Q: The target is a CENP-V/GFA domain-containing protein from Chaetothyriales: MPSGSCFCGNIKVEYTGDPAMTALCHCADCRKISGGLYSYNIVVPSSNFTVSDGTPKEISKTADSGKTIINGFCPECGTTLYRYGDSFGGKDGMRIIKAGILDDVGVINSNKPGVELFAPERVKWVASVDGAAQKEAM
The starting nanobody, numbered sequentially, is: EVQLVESGGGLVQAGGSLRLFCAASGFLLSDFFIAWLRQAPGKRREWVALINIGDKTHYADSVKDRFTISRDNAKNTVSLQMNSLKPEDTAIYFCARFSFDSPALWGQGTQVTVSS

Computed backbone of the complex, before any changes:
Amino acid sequence: MPSGSCFCGNIKVEYTGDPAMTALCHCADCRKISGGLYSYNIVVPSSNFTVSDGTPKEISKTADSGKTIINGFCPECGTTLYRYGDSFGGKDGMRIIKAGILDDVGVINSNKPGVELFAPERVKWVASVDGAAQKEAM
Amino acid sequence: EVQLVESGGGLVQAGGSLRLFCAASGFLLSDFFIAWLRQAPGKRREWVALINIGDKTHYADSVKDRFTISRDNAKNTVSLQMNSLKPEDTAIYFCARFSFDSPALWGQGTQVTVSS
């Protein structure tokens, strides 16, 4: 059962089953949320995702399309752990795990991204992932 | 405009089979994540099956090995073959289109009733 935690350790999450999708996202919002050059995402159904310790804080953003995006993060250390929103069925739909938070790097190594989203926005000195589908957006 | 329409629901005896269809108009299903979800009376909506852009499929544990999701790009449909049906499978079944940059699109649902 893969598990992860925020930087300070106060919040822990777990997921079960095989990911529905593994992706890098190069959009500007993902860079801002992660503080890195892209986000690394594992997408699972909400029923397969659990906050097993601690209480994350959630912050919402309404996109220009009117869709609502919610990010769950640790209020003590700021680490973003997961995302959900209207486009993936809301609370009962999917969870998008910011999977760099997973504690076992072996899980990360075995979950190579199958797709890169917003690929034209990839930082120019970052190499693409071999074999991953390259999408201009979603 | 853009629509998803479910069909194939009905009444079936326990142990029986049904095949649900989800037809899209106004867009190509092959460009999106397509999911089946279900909602029983008084219960939360739960995920059942998903097919991604690359035709990779995923299933809830409760339906694994009994249900099969598939896509027919020529007909622009997604189907859900449901075998070995149980009374617990009784629900309204919804087809949904998911993406990262637009709101989810839902069909109106089709009723499946499994009698013992």

A: All structures and binding outcomes here are computer predictions, not measurements.

Q: What do p.Asn52Met in the binder's CDR2 and p.Phe98Leu in CDR3 do?

A: They are predicted to weaken binding. Asn52 only grazes target Ala20, whereas Phe98 rests against target Phe88, Gly89 and Met94. Leucine may fill that patch less well, but the mutant has no reliable pose, and neither substitution can be singled out.

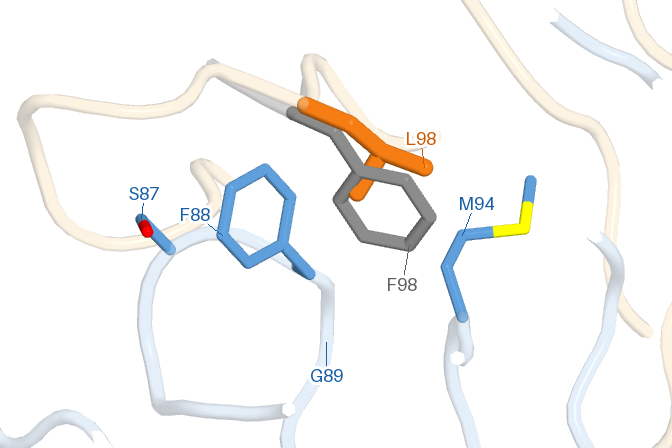
The p.Phe98Leu site near target Phe88, Gly89 and Met94, with the old side chain gray, the new orange and target residues blue. Here and below, any dashes link polar atoms that lie close in one sampled model; the text goes by what most predictions agree on, which may be fewer bonds.

Q: And p.Leu50Arg in CDR2?

A: Predicted affinity is far lower. Leu50 touches target Ala20 and Met94, a nonpolar surface that probably cannot accommodate a long, charged side chain. No dependable pose emerges.

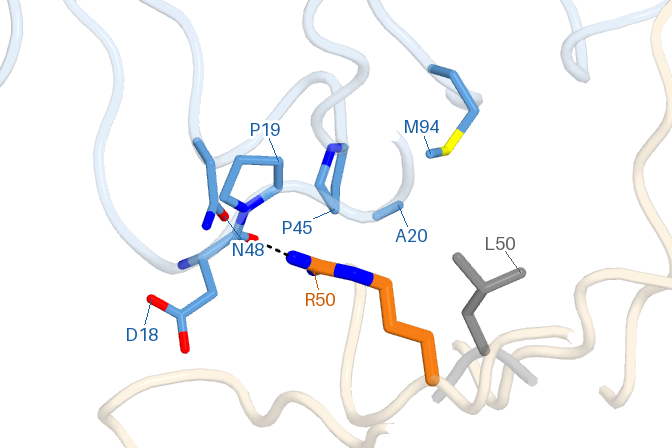
The p.Leu50Arg site near target Ala20, Pro45 and Met94.

Q: What about p.Phe100Trp with p.Ser102Arg, both in CDR3?

A: This pair is predicted to strengthen binding, giving a new best design so far. Trp100 keeps phenylalanine's contacts with target Met21, Phe88, Ile96, Leu117 and Met138, and its backbone gains hydrogen bonds to Lys67 and Met138. Binder Asp101 also gains a backbone bond to Met138. Position 102 only brushes the target either way. The larger ring plausibly suits this hydrophobic pocket, though its effect is not isolated.

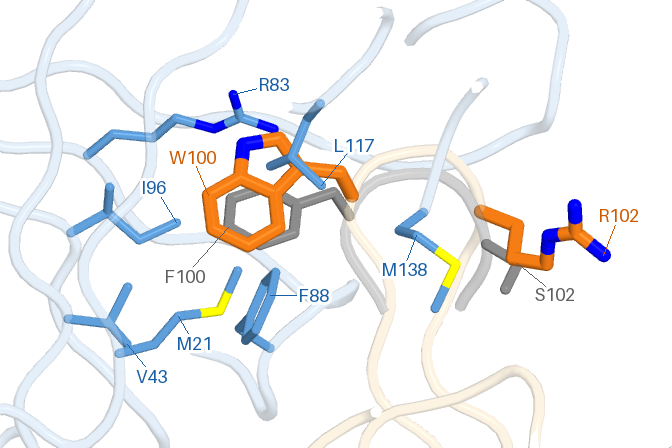
The p.Phe100Trp and p.Ser102Arg sites with target Met21, Phe88, Ile96, Leu117 and Met138.

Q: Building on that, how do p.Leu50Val and p.Ile53Arg in CDR2 fare?

A: They are predicted to be very harmful. Leu50 meets target Ala20, and Ile53 lies against target Val115, Lys135 and Met138. Valine shortens the reach, while arginine could put positive charge beside Lys135. Without a trustworthy pose, both explanations are tentative.

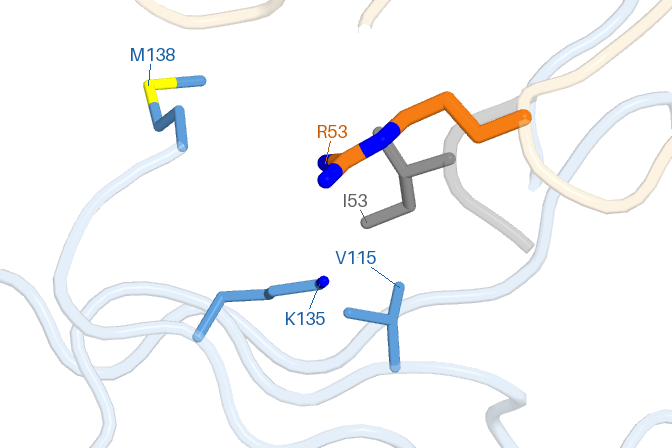
The p.Ile53Arg site near target Val115, Lys135 and Met138.

Q: What happens with p.His58Leu in CDR2?

A: Predicted affinity is much higher, and this becomes the best design so far. Leucine keeps histidine's contacts with target Asp18 and Ala20 but gives up its hydrogen bond to the Pro19 backbone. Binder Lys56 now bonds to that backbone, and binder Leu50 reaches target Met94. A compact nonpolar side chain may let its neighbors settle better.

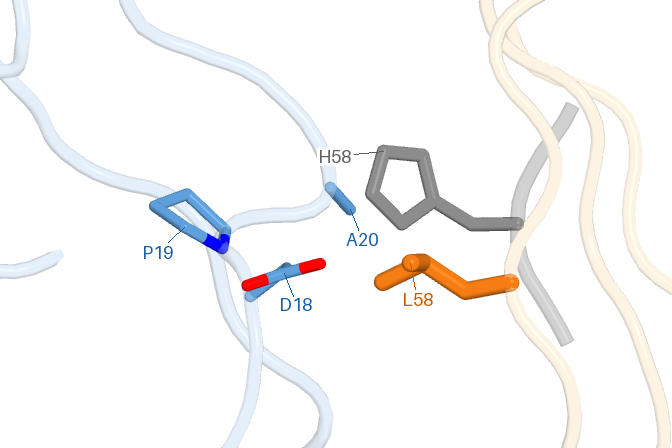
The p.His58Leu site beside target Asp18, Pro19 and Ala20.

Q: What of p.Asn52Trp in CDR2 with p.Arg102Glu in CDR3?

A: Binding is predicted to weaken. Position 52 trades a hydrogen bond to the target's Ala20 backbone for contacts with Met21, Val115 and Met138, and the Glu102 backbone bonds to target Ser87. However, binder Leu50 loses Ala20 and binder Asp101 loses Met138, suggesting that the added bulk displaces useful contacts.

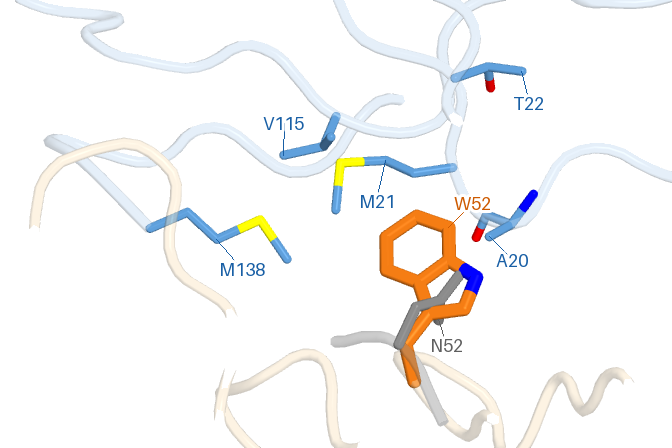
The p.Asn52Trp site with target Ala20, Met21, Val115 and Met138.

Q: And p.Phe33Leu in CDR1 with p.Thr57Lys in CDR2?

A: The combination is predicted to be helpful and is carried forward. Phe33 touches target Ala20, Met21, Phe88 and Met94, while Leu33 retains only Phe88. Position 57 has no lasting contact before or after. The contacts do not explain the gain.

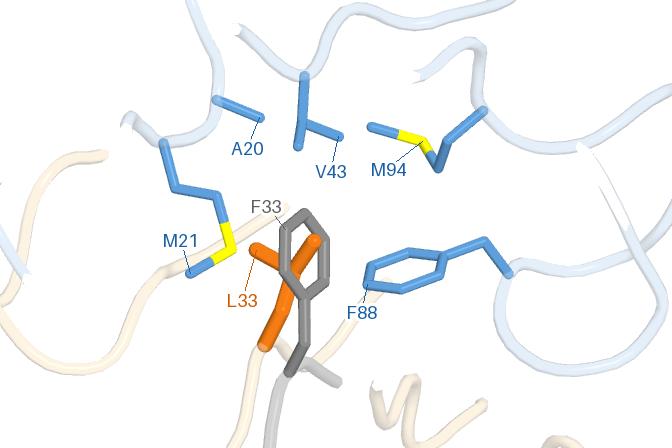
The p.Phe33Leu site with target Ala20, Met21, Phe88 and Met94.

Q: How do p.Phe98Asn and p.Asp101Asn in CDR3 compare with that design?

A: Their predicted affinity is far lower. Asn98 keeps target Phe88 but loses Gly89 and Met94, and position 101 shifts from target Ala137 to Phe118. Binder Trp100 picks up target Cys25, while binder Leu33 loses Phe88. A small polar amide is probably a poor replacement for a ring on this hydrophobic patch, though the lost charge at 101 may also matter.

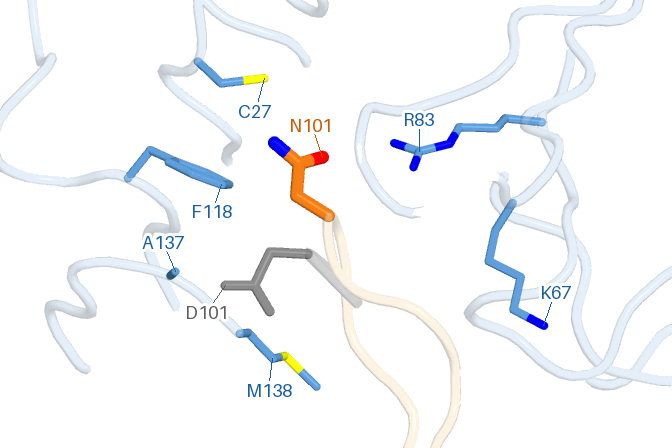
The p.Asp101Asn site near target Phe118, Ala137 and Met138.

Q: What about p.Asp31Ile in CDR1 with p.Ala104Leu in CDR3?

A: These are predicted to weaken binding greatly. Position 31 remains peripheral. Leu104 still touches target Ser87 but lacks alanine's backbone hydrogen bond to Asp86. Binder Ser99 loses its backbone-to-backbone bond with Ser87, and binder Leu33 and Phe98 lose Phe88 and Gly89, respectively. Despite a new bond from binder Asp101 to target Met138, the larger side chain seems to pry the loops apart.

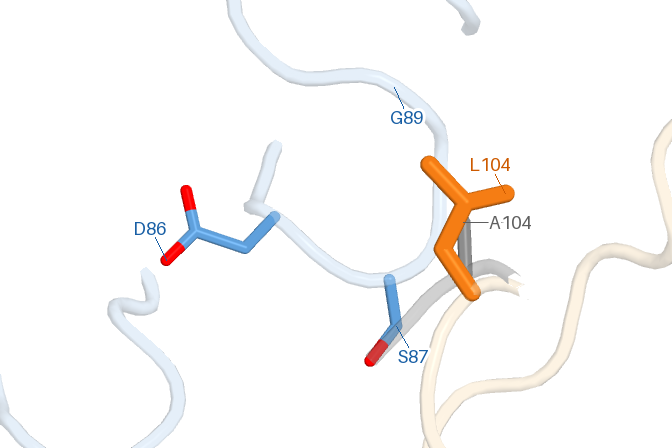
The p.Ala104Leu site beside target Asp86, Ser87 and Gly89.

Q: And p.Ser99Gly with p.Asp101Gln in CDR3?

A: The pair is predicted to be harmful. Gly99 keeps the backbone pairing with target Ser87 but loses the other hydrogen bond to it, and Gln101 contacts target Phe118 instead of Ala137. Backbone bonds from binder Trp100 to Lys67 and binder Ala104 to Asp86 also disappear. Glycine's flexibility may loosen the loop.

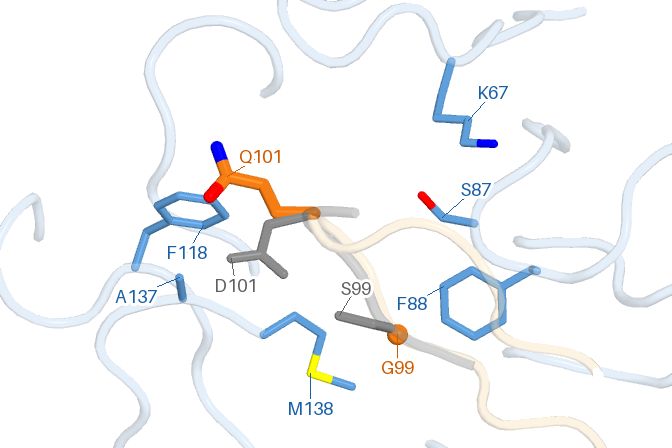
The p.Ser99Gly and p.Asp101Gln sites with target Lys67, Ser87, Phe118 and Ala137.

Q: What comes of p.Asp31Glu in CDR1 with p.Leu58Phe in CDR2?

A: Predicted affinity drops sharply. Glu31 loses aspartate's faint contact with target Lys135 and Met138, while Phe58 adds contact with target Pro19. Binder Lys56 swaps its Pro19 hydrogen bond for a salt bridge to target Asp18, Leu50 loses Ala20, and Trp100 loses its backbone bond to Met138. The ring may crowd its neighbors.

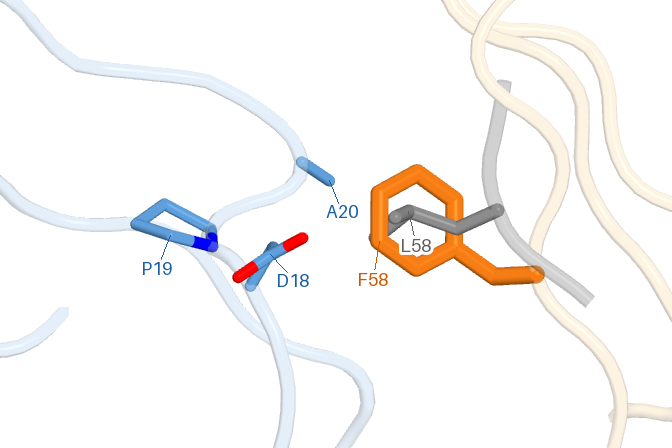
The p.Leu58Phe site beside target Asp18, Pro19 and Ala20.

Q: What about p.Leu58Ile in CDR2 with p.Trp100Ile in CDR3?

A: They are predicted to weaken binding. Ile58 keeps leucine's contacts and adds target Pro45. Ile100 preserves its backbone bonds but no longer reaches target Met21, Asn41, Val43 or Ile96, and binder Leu33 loses Phe88. An underfilled pocket is a likely cause.

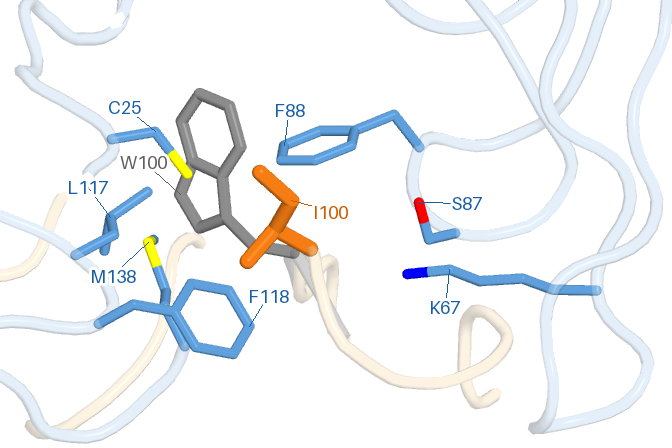
The p.Trp100Ile site with target Lys67, Phe88, Leu117 and Met138.

Q: And p.Trp100Met with p.Ala104Asn in CDR3?

A: This mutant's predicted affinity is much lower, and its pose is uncertain. Flexible methionine may not fill the tryptophan pocket, while asparagine could disturb alanine's close fit against target Asp86 and Ser87.

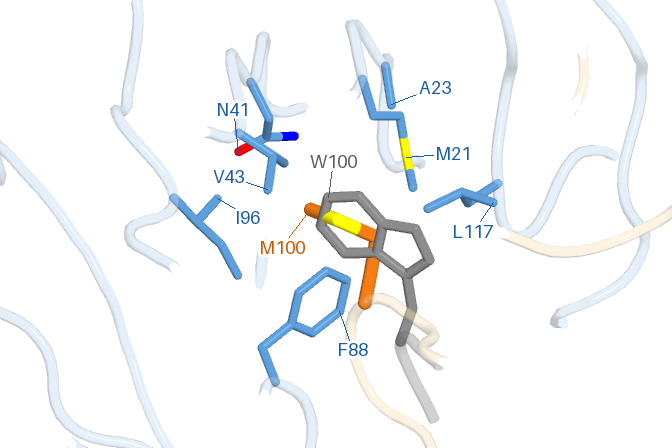
The p.Trp100Met site with target Met21, Val43, Phe88, Ile96 and Leu117.

Q: How do p.Leu58Lys in CDR2 and p.Ser99Asp in CDR3 fare?

A: They are predicted to be strongly harmful. Lys58 forms a salt bridge with target Asp18 but loses Ala20. Asp99 keeps serine's bonds to target Ser87, and the backbones of binder Trp100 and Asp101 gain bonds to Ser87 and Lys67, respectively. The contacts give no clear explanation, though removing water from the new charges may be costly.

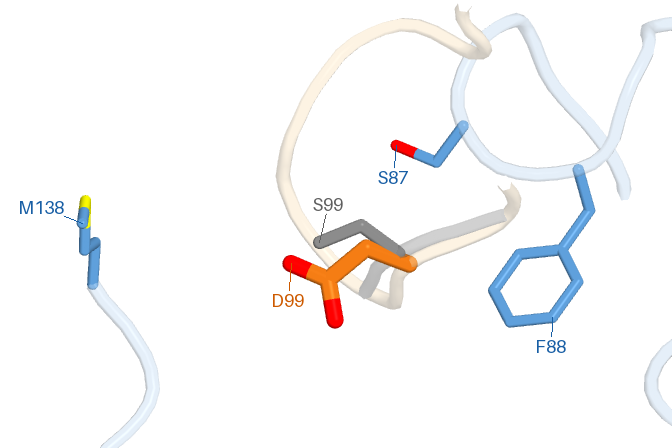
The p.Ser99Asp site near target Ser87, Phe88 and Met138.

Q: What about p.Leu58Phe in CDR2 with p.Asp101Glu in CDR3?

A: Together they are predicted to weaken binding substantially. Glu101 keeps target Ala137 and adds a hydrogen bond to the Met138 backbone. With Phe58 touching target Pro19, binder Leu50 again loses Ala20, and binder Lys56 again switches from Pro19 to Asp18. The repeated pattern points toward the ring, although it never appears as a lone substitution.

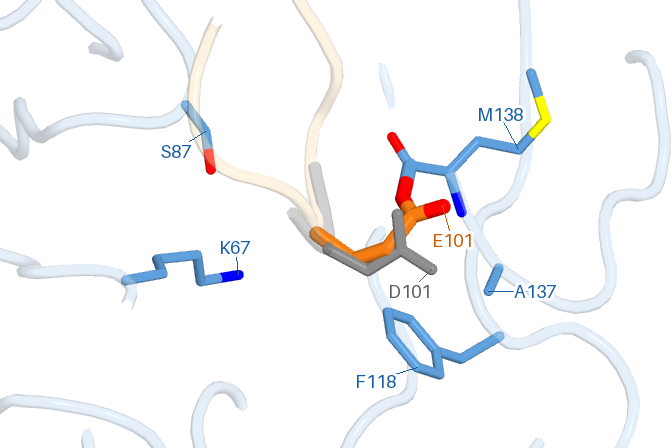
The p.Asp101Glu site near target Lys67, Ala137 and Met138.

Q: Which design is best overall?

A: The one carrying p.Phe33Leu, p.Thr57Lys, p.His58Leu, p.Phe100Trp and p.Ser102Arg, with a confidently modelled interface and far higher predicted affinity than the start: EVQLVESGGGLVQAGGSLRLFCAASGFLLSDFLIAWLRQAPGKRREWVALINIGDKKLYADSVKDRFTISRDNAKNTVSLQMNSLKPEDTAIYFCARFSWDRPALWGQGTQVTVSS

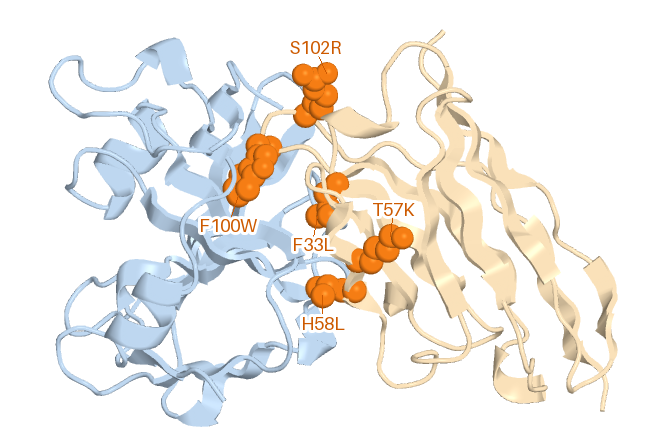
The final complex, with the target pale blue, the binder pale orange and side chains that differ from the start as orange spheres.

Q: What does this target want from a binder?

A: The predictions favor large aromatics in CDR3: tryptophan at 100 in the target pocket around Met21, Phe88, Ile96 and Leu117, and phenylalanine at 98 against Phe88 and Met94. Small Ser99 and Ala104 accompany backbone pairing with target Ser87 and Asp86. In CDR2, they favor leucines at 50 and 58 around target Ala20, with Asn52 and Lys56 bonding to the nearby backbone. In the framework, Trp47 meets target Pro45 and Arg44 forms a salt bridge with Asp92, though neither is varied.

They disfavor arginine at 50 and, less certainly because those substitutions come in pairs, smaller residues at 98 or 100, bulk at 52 or 104, a ring or charge at 58, and replacing Asp101. Extra contacts or salt bridges alone do not ensure higher predicted affinity.